A methionine on an exposed helix, one turn from a pair of tyrosines, marked the binding site on this target, the bacterial Stage 0 sporulation protein A homolog. Structures and outcomes here were all computed, and no affinity was measured.

Target sequence: MESIRILMAEDDDVDAMAIQRGFREAKILNEFVRAKDGIEALEIMRGQNGHKTIAPPYVVLLDLNMPRMDGFAFLDELRQDEKLQQMVVFVLTTSKDDEDRMRAYSKCIAGYIVKSEAGKGFANLIAMLDYYWRIVILP

Starting binder, an 83-residue minibinder: MSEEEEEEFTEEELERRKELFREFLEIARRFMKRNKDKRENILAAVKYLSRQLIIKLAGLNEEFKDFAEEKTEDFLEEVEAEQ

Co-folded model of the target and the binder:
Amino acid sequence: MESIRILMAEDDDVDAMAIQRGFREAKILNEFVRAKDGIEALEIMRGQNGHKTIAPPYVVLLDLNMPRMDGFAFLDELRQDEKLQQMVVFVLTTSKDDEDRMRAYSKCIAGYIVKSEAGKGFANLIAMLDYYWRIVILP
Amino acid sequence: MSEEEEEEFTEEELERRKELFREFLEIARRFMKRNKDKRENILAAVKYLSRQLIIKLAGLNEEFKDFAEEKTEDFLEEVEAEQ
Repeated sequence: MESIRILMAEDDDVDAMAIQRGFREAKILNEFVRAKDGIEALEIMRGQNGHKTIAPPYVVLLDLNMPRMDGFAFLDELRQDEKLQQMVVFVLTTSKDDEDRMRAYSKCIAGYIVKSEAGKGFANLIAMLDYYWRIVILP
Repeated sequence: MSEEEEEEFTEEELERRKELFREFLEIARRFMKRNKDKRENILAAVKYLSRQLIIKLAGLNEEFKDFAEEKTEDFLEEVEAEQ
């Protein structure tokens, strides 16, 4: 009965609250851990953040537009990290731009989600992730 | 590694994984039918997650790898046929 945790890398407090509200309205009650940028997200994932931790199983929700380390730079760092390179990432963005979408997919993401549809569009993906993690964690 | 042909899963564990994988694909199929405007996203997630499962579990159980590859291929053929 272990629920997937969600590491959300999102710098805007209003957007973060709206995304979490959308998930709750879709009855996705998974635990969130919030990082305000890619540097903090990596610190949390590497166990190097003195204030926040996250234990597997978890998935990353990633905003592309963040200060200090944007989402593309975060993906590059993640995919070069031997311990984190296979972490499942969904990108959250305001953009329906095909170029941003194609660029994100070239960095091995599992999905590209428009923020205004968070929760509604993500409920399907969470259900698929539930089965994925049950398969991975079985004894 | 000569002992890698032995299953590290019990028969019950293997069958549970196979059933969960079938359900994973079935849910994806249902979502694609109900959400034509999000078909590409769901299909991308299926391809990505199926590959990750195959990679993660191939060294643990070859029968699961073969099963998952076959079912994923069948799924993708079915999806193309619906277009």

The binder's first two helices lay against the target helix carrying M128, Y131, Y132 and I135, with the second also reaching the neighboring strands and loops. Each variant was made from the best design so far, the working design, and compared with it. Mutations always refer to the binder, and since they came in groups, explanations are inferences.

## Variant 1

With F24K+F31M+E40D, predicted affinity fell sharply, and no reliable complex emerged. On helix 1, F24 had covered target M128 and Y131, and F31 had met N124, A127 and M128. Lysine would bring a charge into that greasy patch, while aspartate on helix 2 might fall short of E40's salt bridge to target R101. The starting design was kept.

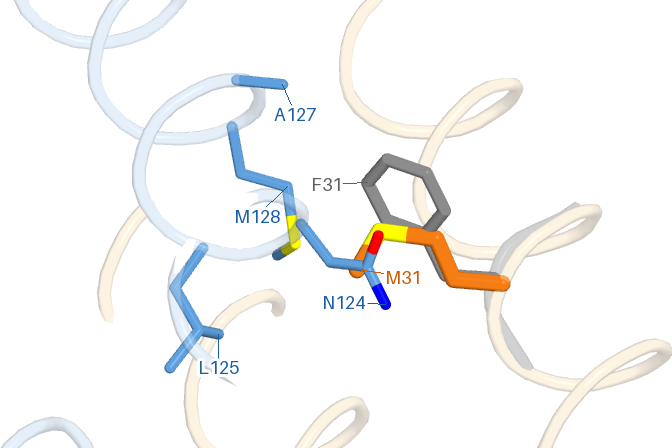
F31M near target N124, A127 and M128, with the variant laid onto the earlier pose (old side chain gray, new orange, target residues blue). These views use one predicted model apiece and draw its polar contacts as dashes; a bond that most other predictions lack is treated as absent in the text.

## Variant 2

F31L+N41L was predicted to be beneficial and became the working design. N41, on helix 2, had hydrogen-bonded to target Y105 and the Y112 backbone. Leucine instead settled among G111, I113, G121 and L125, a nonpolar patch that plausibly rewarded burial more than hydrogen bonding. L31 still reached target N124 and M128, and binder N35 gained a hydrogen bond to N124.

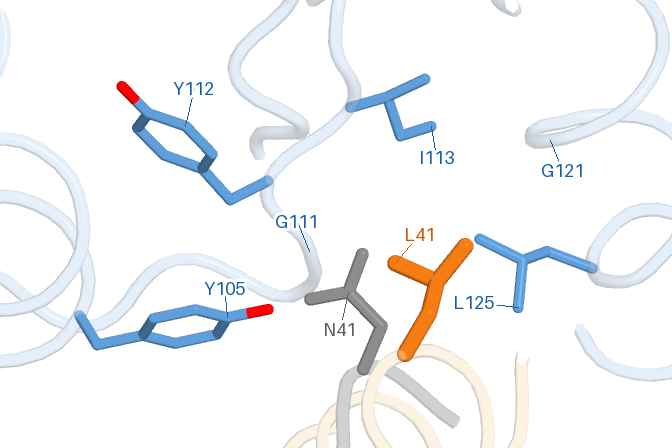
N41L among target Y105, G111, Y112, I113, G121 and L125.

## Variant 3

The predicted effect of E23Y+L49M was strongly negative, with no dependable pose, so neither was retained. Tyrosine removed the helix 1 carboxylate that had hydrogen-bonded to target Y131. L49, on helix 2, had nestled between target V88, L129 and Y132, where the longer, more flexible methionine may have fitted poorly.

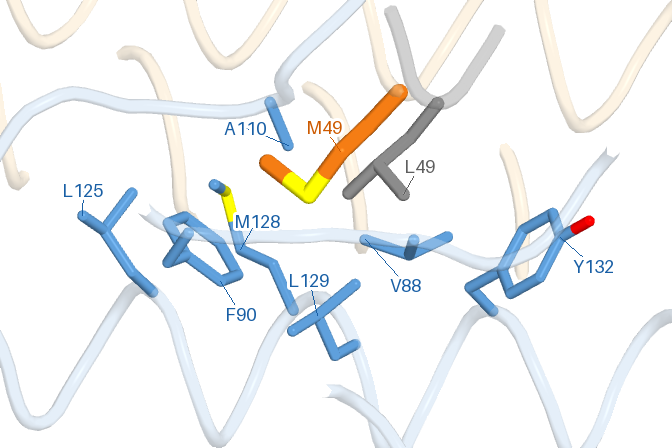
L49M with target V88, M128, L129 and Y132.

## Variant 4

R16A+L53F lowered predicted affinity steeply and was dropped. The model could not place this binder with confidence. R16, on helix 1, had touched target L138 but also sat near the like-charged R134, so its removal was not obviously costly. The likelier trouble was on helix 2, where a rigid phenyl ring had to fit L53's space against target Y132 and I135.

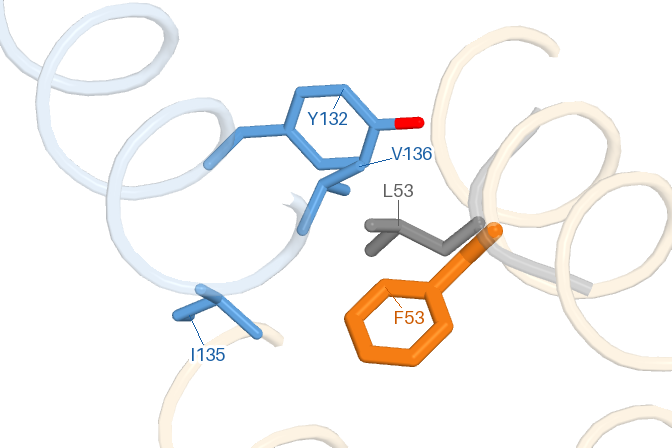
L53F beside target Y132, I135 and V136.

## Variant 5

Predicted affinity rose with Q52N+L53I, and both helix 2 mutations were carried forward. The shorter asparagine kept glutamine's contact with target Y132 and added a hydrogen bond to the Q86 backbone, perhaps anchoring the helix to that loop. I53 met Y132 and I135 as leucine had, while binder L20 lost touch with target L138.

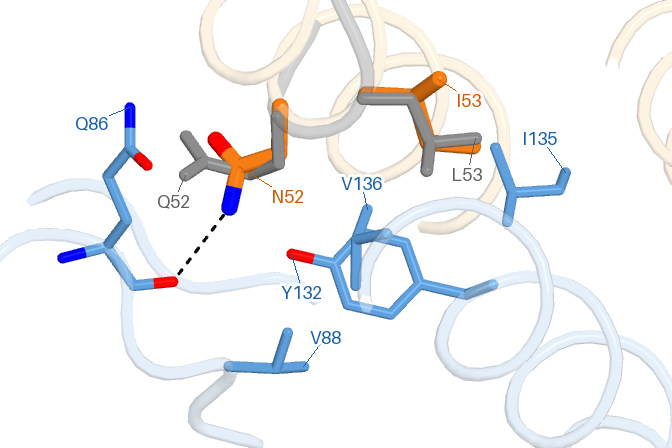
Q52N and L53I with target Q86, Y132 and I135.

## Variant 6

E23M+Y48L was predicted to be highly deleterious, leaving the working design unchanged. M23 still lay against target Y131 but could not make the glutamate's hydrogen bond. On helix 2, the Y48 ring had spanned target V88, C108, I109 and A110, whereas leucine reached only I109 and A110. Either loss could have mattered.

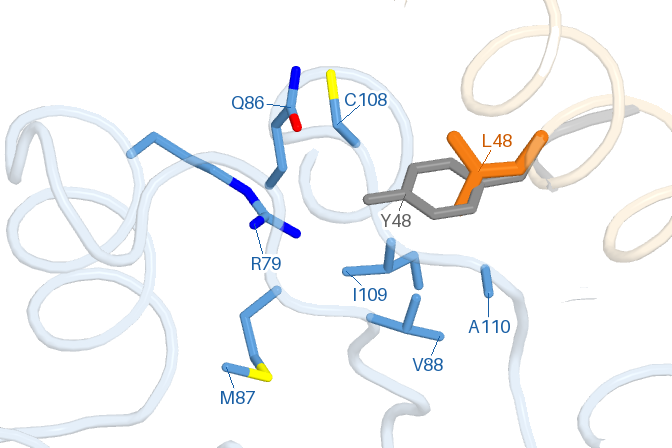
Y48L near target V88, C108, I109 and A110.

## Variant 7

For R17E+K56R, predicted affinity dropped far, and the pair was discarded without a credible pose. From helix 1, R17 had hydrogen-bonded to the backbone of target I135 and L138. Carbonyls exposed at the end of a helix suit arginine and would tend to repel glutamate. K56R kept the charge on helix 2 but put a bulkier group where lysine had met target Q86 and V136.

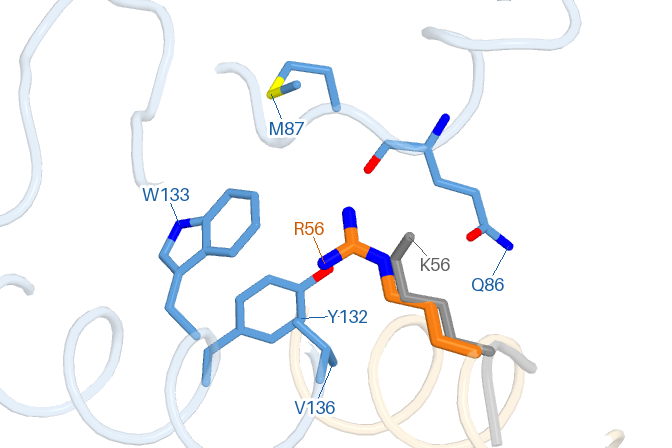
K56R near target Q86, Y132 and V136, with the variant superposed on the earlier pose.

## Variant 8

F24M+I27L+I55E had a positive predicted effect and gave the next working design. On helix 1, M24 preserved the ring's contacts with target M128 and Y131, while L27 extended from M128 to A127 and Y131, suggesting a closer fit around the target helix. Position 55, on helix 2, only grazed target Q86 before and after, so a charge there was probably easy to accommodate. Binder R17 shifted to bond with the target's I135 and I137 backbone.

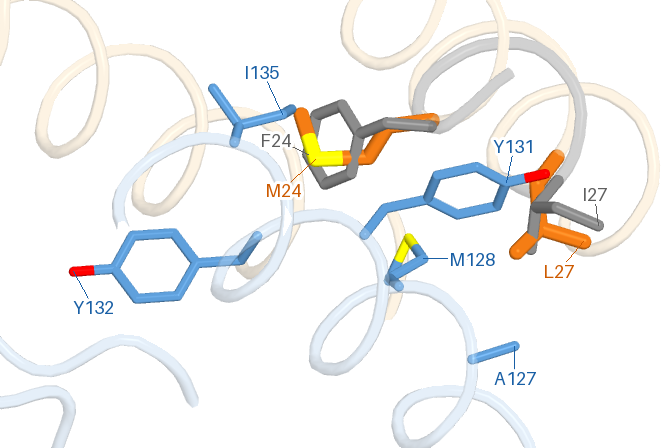
F24M and I27L against target A127, M128 and Y131.

## Variant 9

N52P+E55Q+L60Q, all on helix 2, caused a large fall in predicted affinity and was set aside. The docking became uncertain. Proline removed the side chain that had hydrogen-bonded to target Y132 and the Q86 backbone, and probably distorted the helix too. Q60 made the contact with target L138 polar, while E55 had little contact to lose.

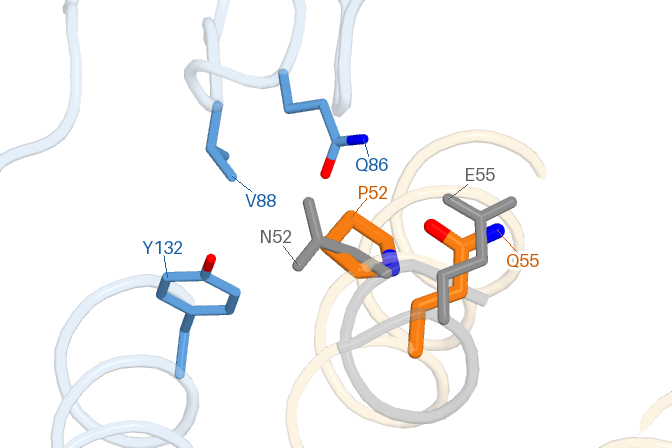
N52P and E55Q near target Q86, V88 and Y132.

## Variant 10

The prediction for E13L+R17I+N35H was severely deleterious, with no trustworthy complex, and the working design stood. Isoleucine could not replace R17's hydrogen bonds to the target backbone at I135 and I137. In the loop after helix 1, histidine may also have disturbed N35's bond to target N124. E13, early in helix 1, had merely brushed target P139.

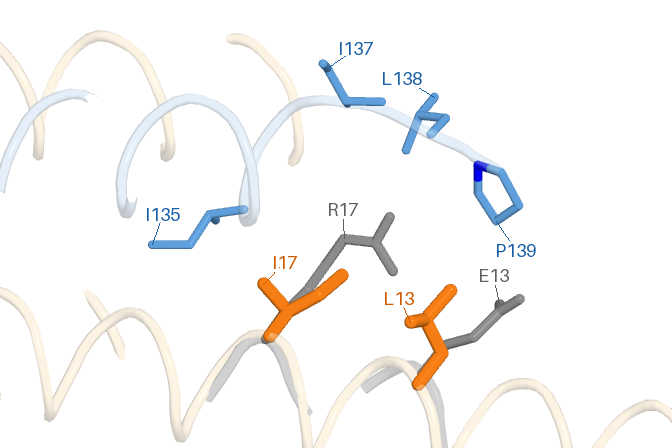
E13L and R17I near target I135, I137 and P139, with the variant overlaid on the earlier pose.

## Variant 11

V46A+Y48H+I53A raised predicted affinity, and all three helix 2 mutations were adopted. Histidine kept a flat ring against target V88, C108, I109 and A110. The alanines gave up contact: A46 scarcely reached target M128, and A53 held Y132 but not I135 or V136. Meanwhile binder M24 gained Y132 and I135, and A28 met M128. Trimming helix 2 may have let helix 1 settle closer, offsetting the loss of N52's hydrogen bond to Y132.

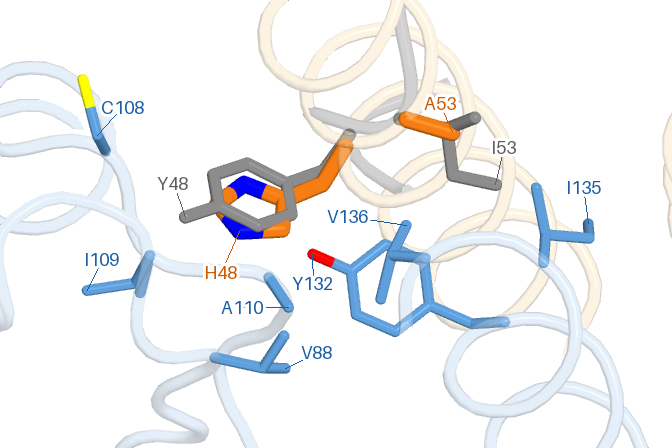
Y48H and I53A with target V88, C108, A110, Y132 and I135.

## Variant 12

Predicted affinity fell heavily with A45N+L49V+E55Q, and this helix 2 set was not kept. A45 had sat against target F90, its backbone hydrogen-bonded to that of A110. Asparagine bonded instead to Y105 and the Y112 backbone. V49 kept Y132 and found F90 but lost V88, M128 and L129, and Q55 made no lasting contact. Binder A28 and L31 also left M128, so the new polar bonds apparently could not pay for a loosened core.

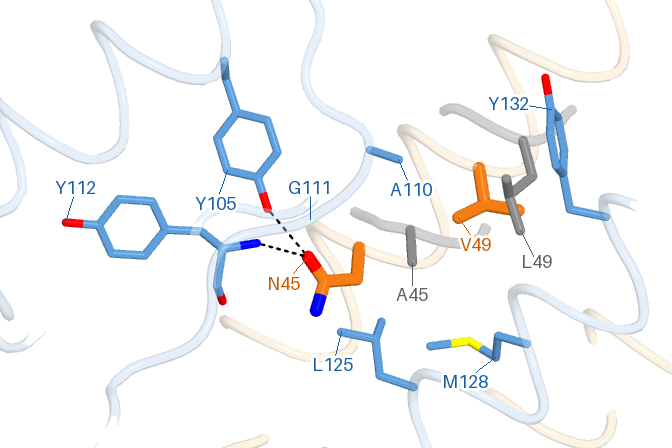
A45N and L49V among target Y105, A110, Y112, M128 and Y132.

## Variant 13

A53T+E55V+L60H was predicted to be roughly neutral, so the working design stayed. Along helix 2, T53 traded target Y132 for V136, V55 rested on Q86, and H60 met L138 as leucine had. Binder M24 and L57 lost I135, and K38 lost its salt bridge to target E117. The gains and losses may have cancelled.

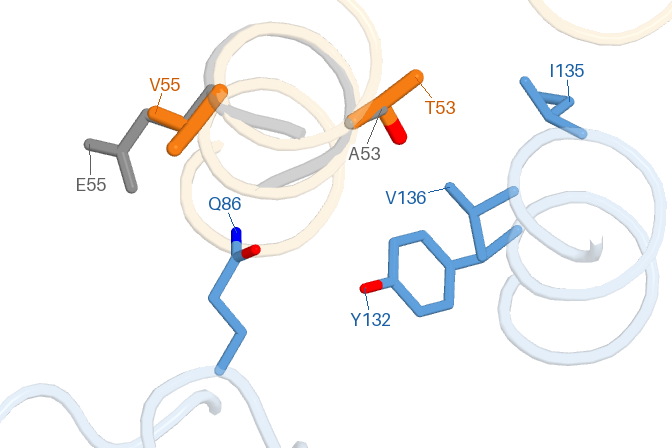
A53T and E55V beside target Q86, Y132 and V136.

## Variant 14

E13A+E23F+A45Y had a markedly negative predicted effect, gave no convincing pose and was rejected. E13 had no steady partner, but phenylalanine at 23 again removed the hydrogen bond to target Y131. Tyrosine at 45 probably had no room, given how closely the binder's backbone approached target A110.

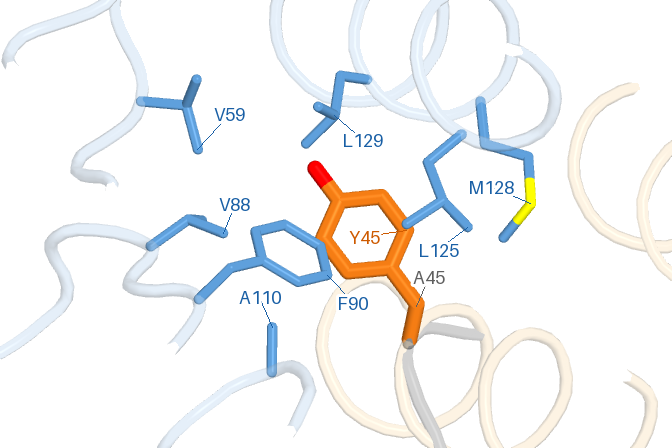
A45Y near target V88, F90, A110 and L125, with the variant placed on the earlier pose.

## Variant 15

F21V+L31V, both on helix 1, was predicted to be very deleterious and went no further. V21 still touched target I135, though with a much smaller side chain. V31 kept N124 but no longer reached M128, and binder K38 left target G121. Valine's short reach and modest helix propensity could both have contributed.

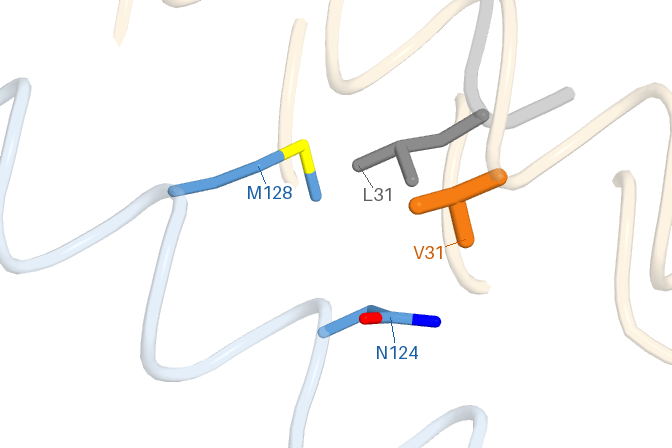
L31V with target N124 and M128.

## Variant 16

With L27I+H48I, predicted affinity fell substantially, and the working design remained. I27 kept leucine's partners and added target N124, so its contacts did not explain the fall. I48 held A110 and met Y105 but abandoned V88, C108 and I109, and binder A45 came away from target F90. As with Y48L, an aliphatic side chain seemed a poor substitute for a ring.

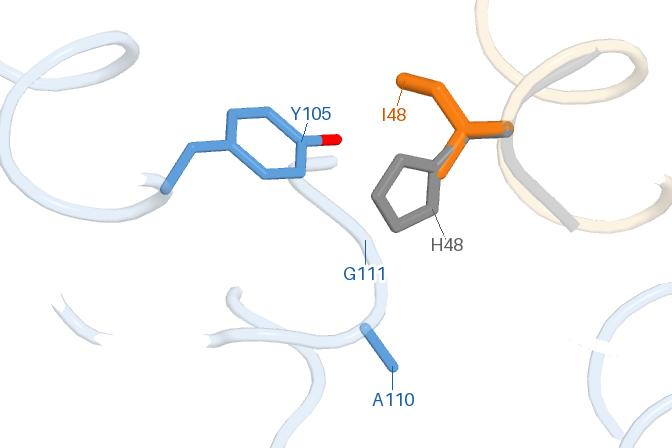
H48I near target Y105, A110 and G111, with the old binder laid onto the new pose.

## What the predictions favor

The best design overall was variant 11, with a confidently modelled interface and predicted affinity far above the start. It carried F24M+I27L+F31L+N41L+V46A+Y48H+Q52N+L53A+I55E.

Final sequence: MSEEEEEEFTEEELERRKELFREMLELARRLMKRNKDKRELILAAAKHLSRNAIEKLAGLNEEFKDFAEEKTEDFLEEVEAEQ

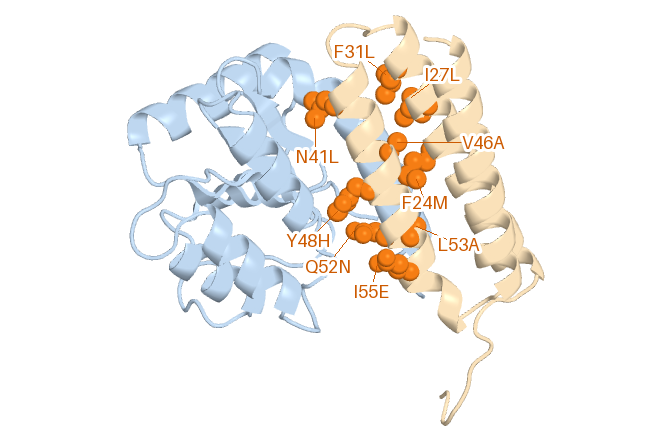
The final complex, with the target pale blue, the binder pale orange and side chains that differ from the start as orange spheres.

With no mutation tested alone, these preferences remain tentative. The predictions favor a nonpolar core around target M128, Y131, Y132 and I135, supplied by binder F21, M24, L27, L31 and L49, with L41 covering the patch by I113 and L125. On helix 2 they favor alanine at 45, where the backbones meet, a flat ring at 48 against the C108 to A110 loop, and a small residue at 53. At the rim they favor polar groups with specific target partners: R17 for the backbone at I135 and I137, E23 for Y131, N52 for the Q86 backbone and E40 for R101. Positions 55 and 60 appear more forgiving.

The predictions argue against charge at 24, larger side chains at 45, an aromatic ring at 53, aliphatic residues at 48 and proline at 52. They also disfavor shortening the core residues at 21, 31 and 49 to valine, or giving up the hydrogen bonds of R17 and E23.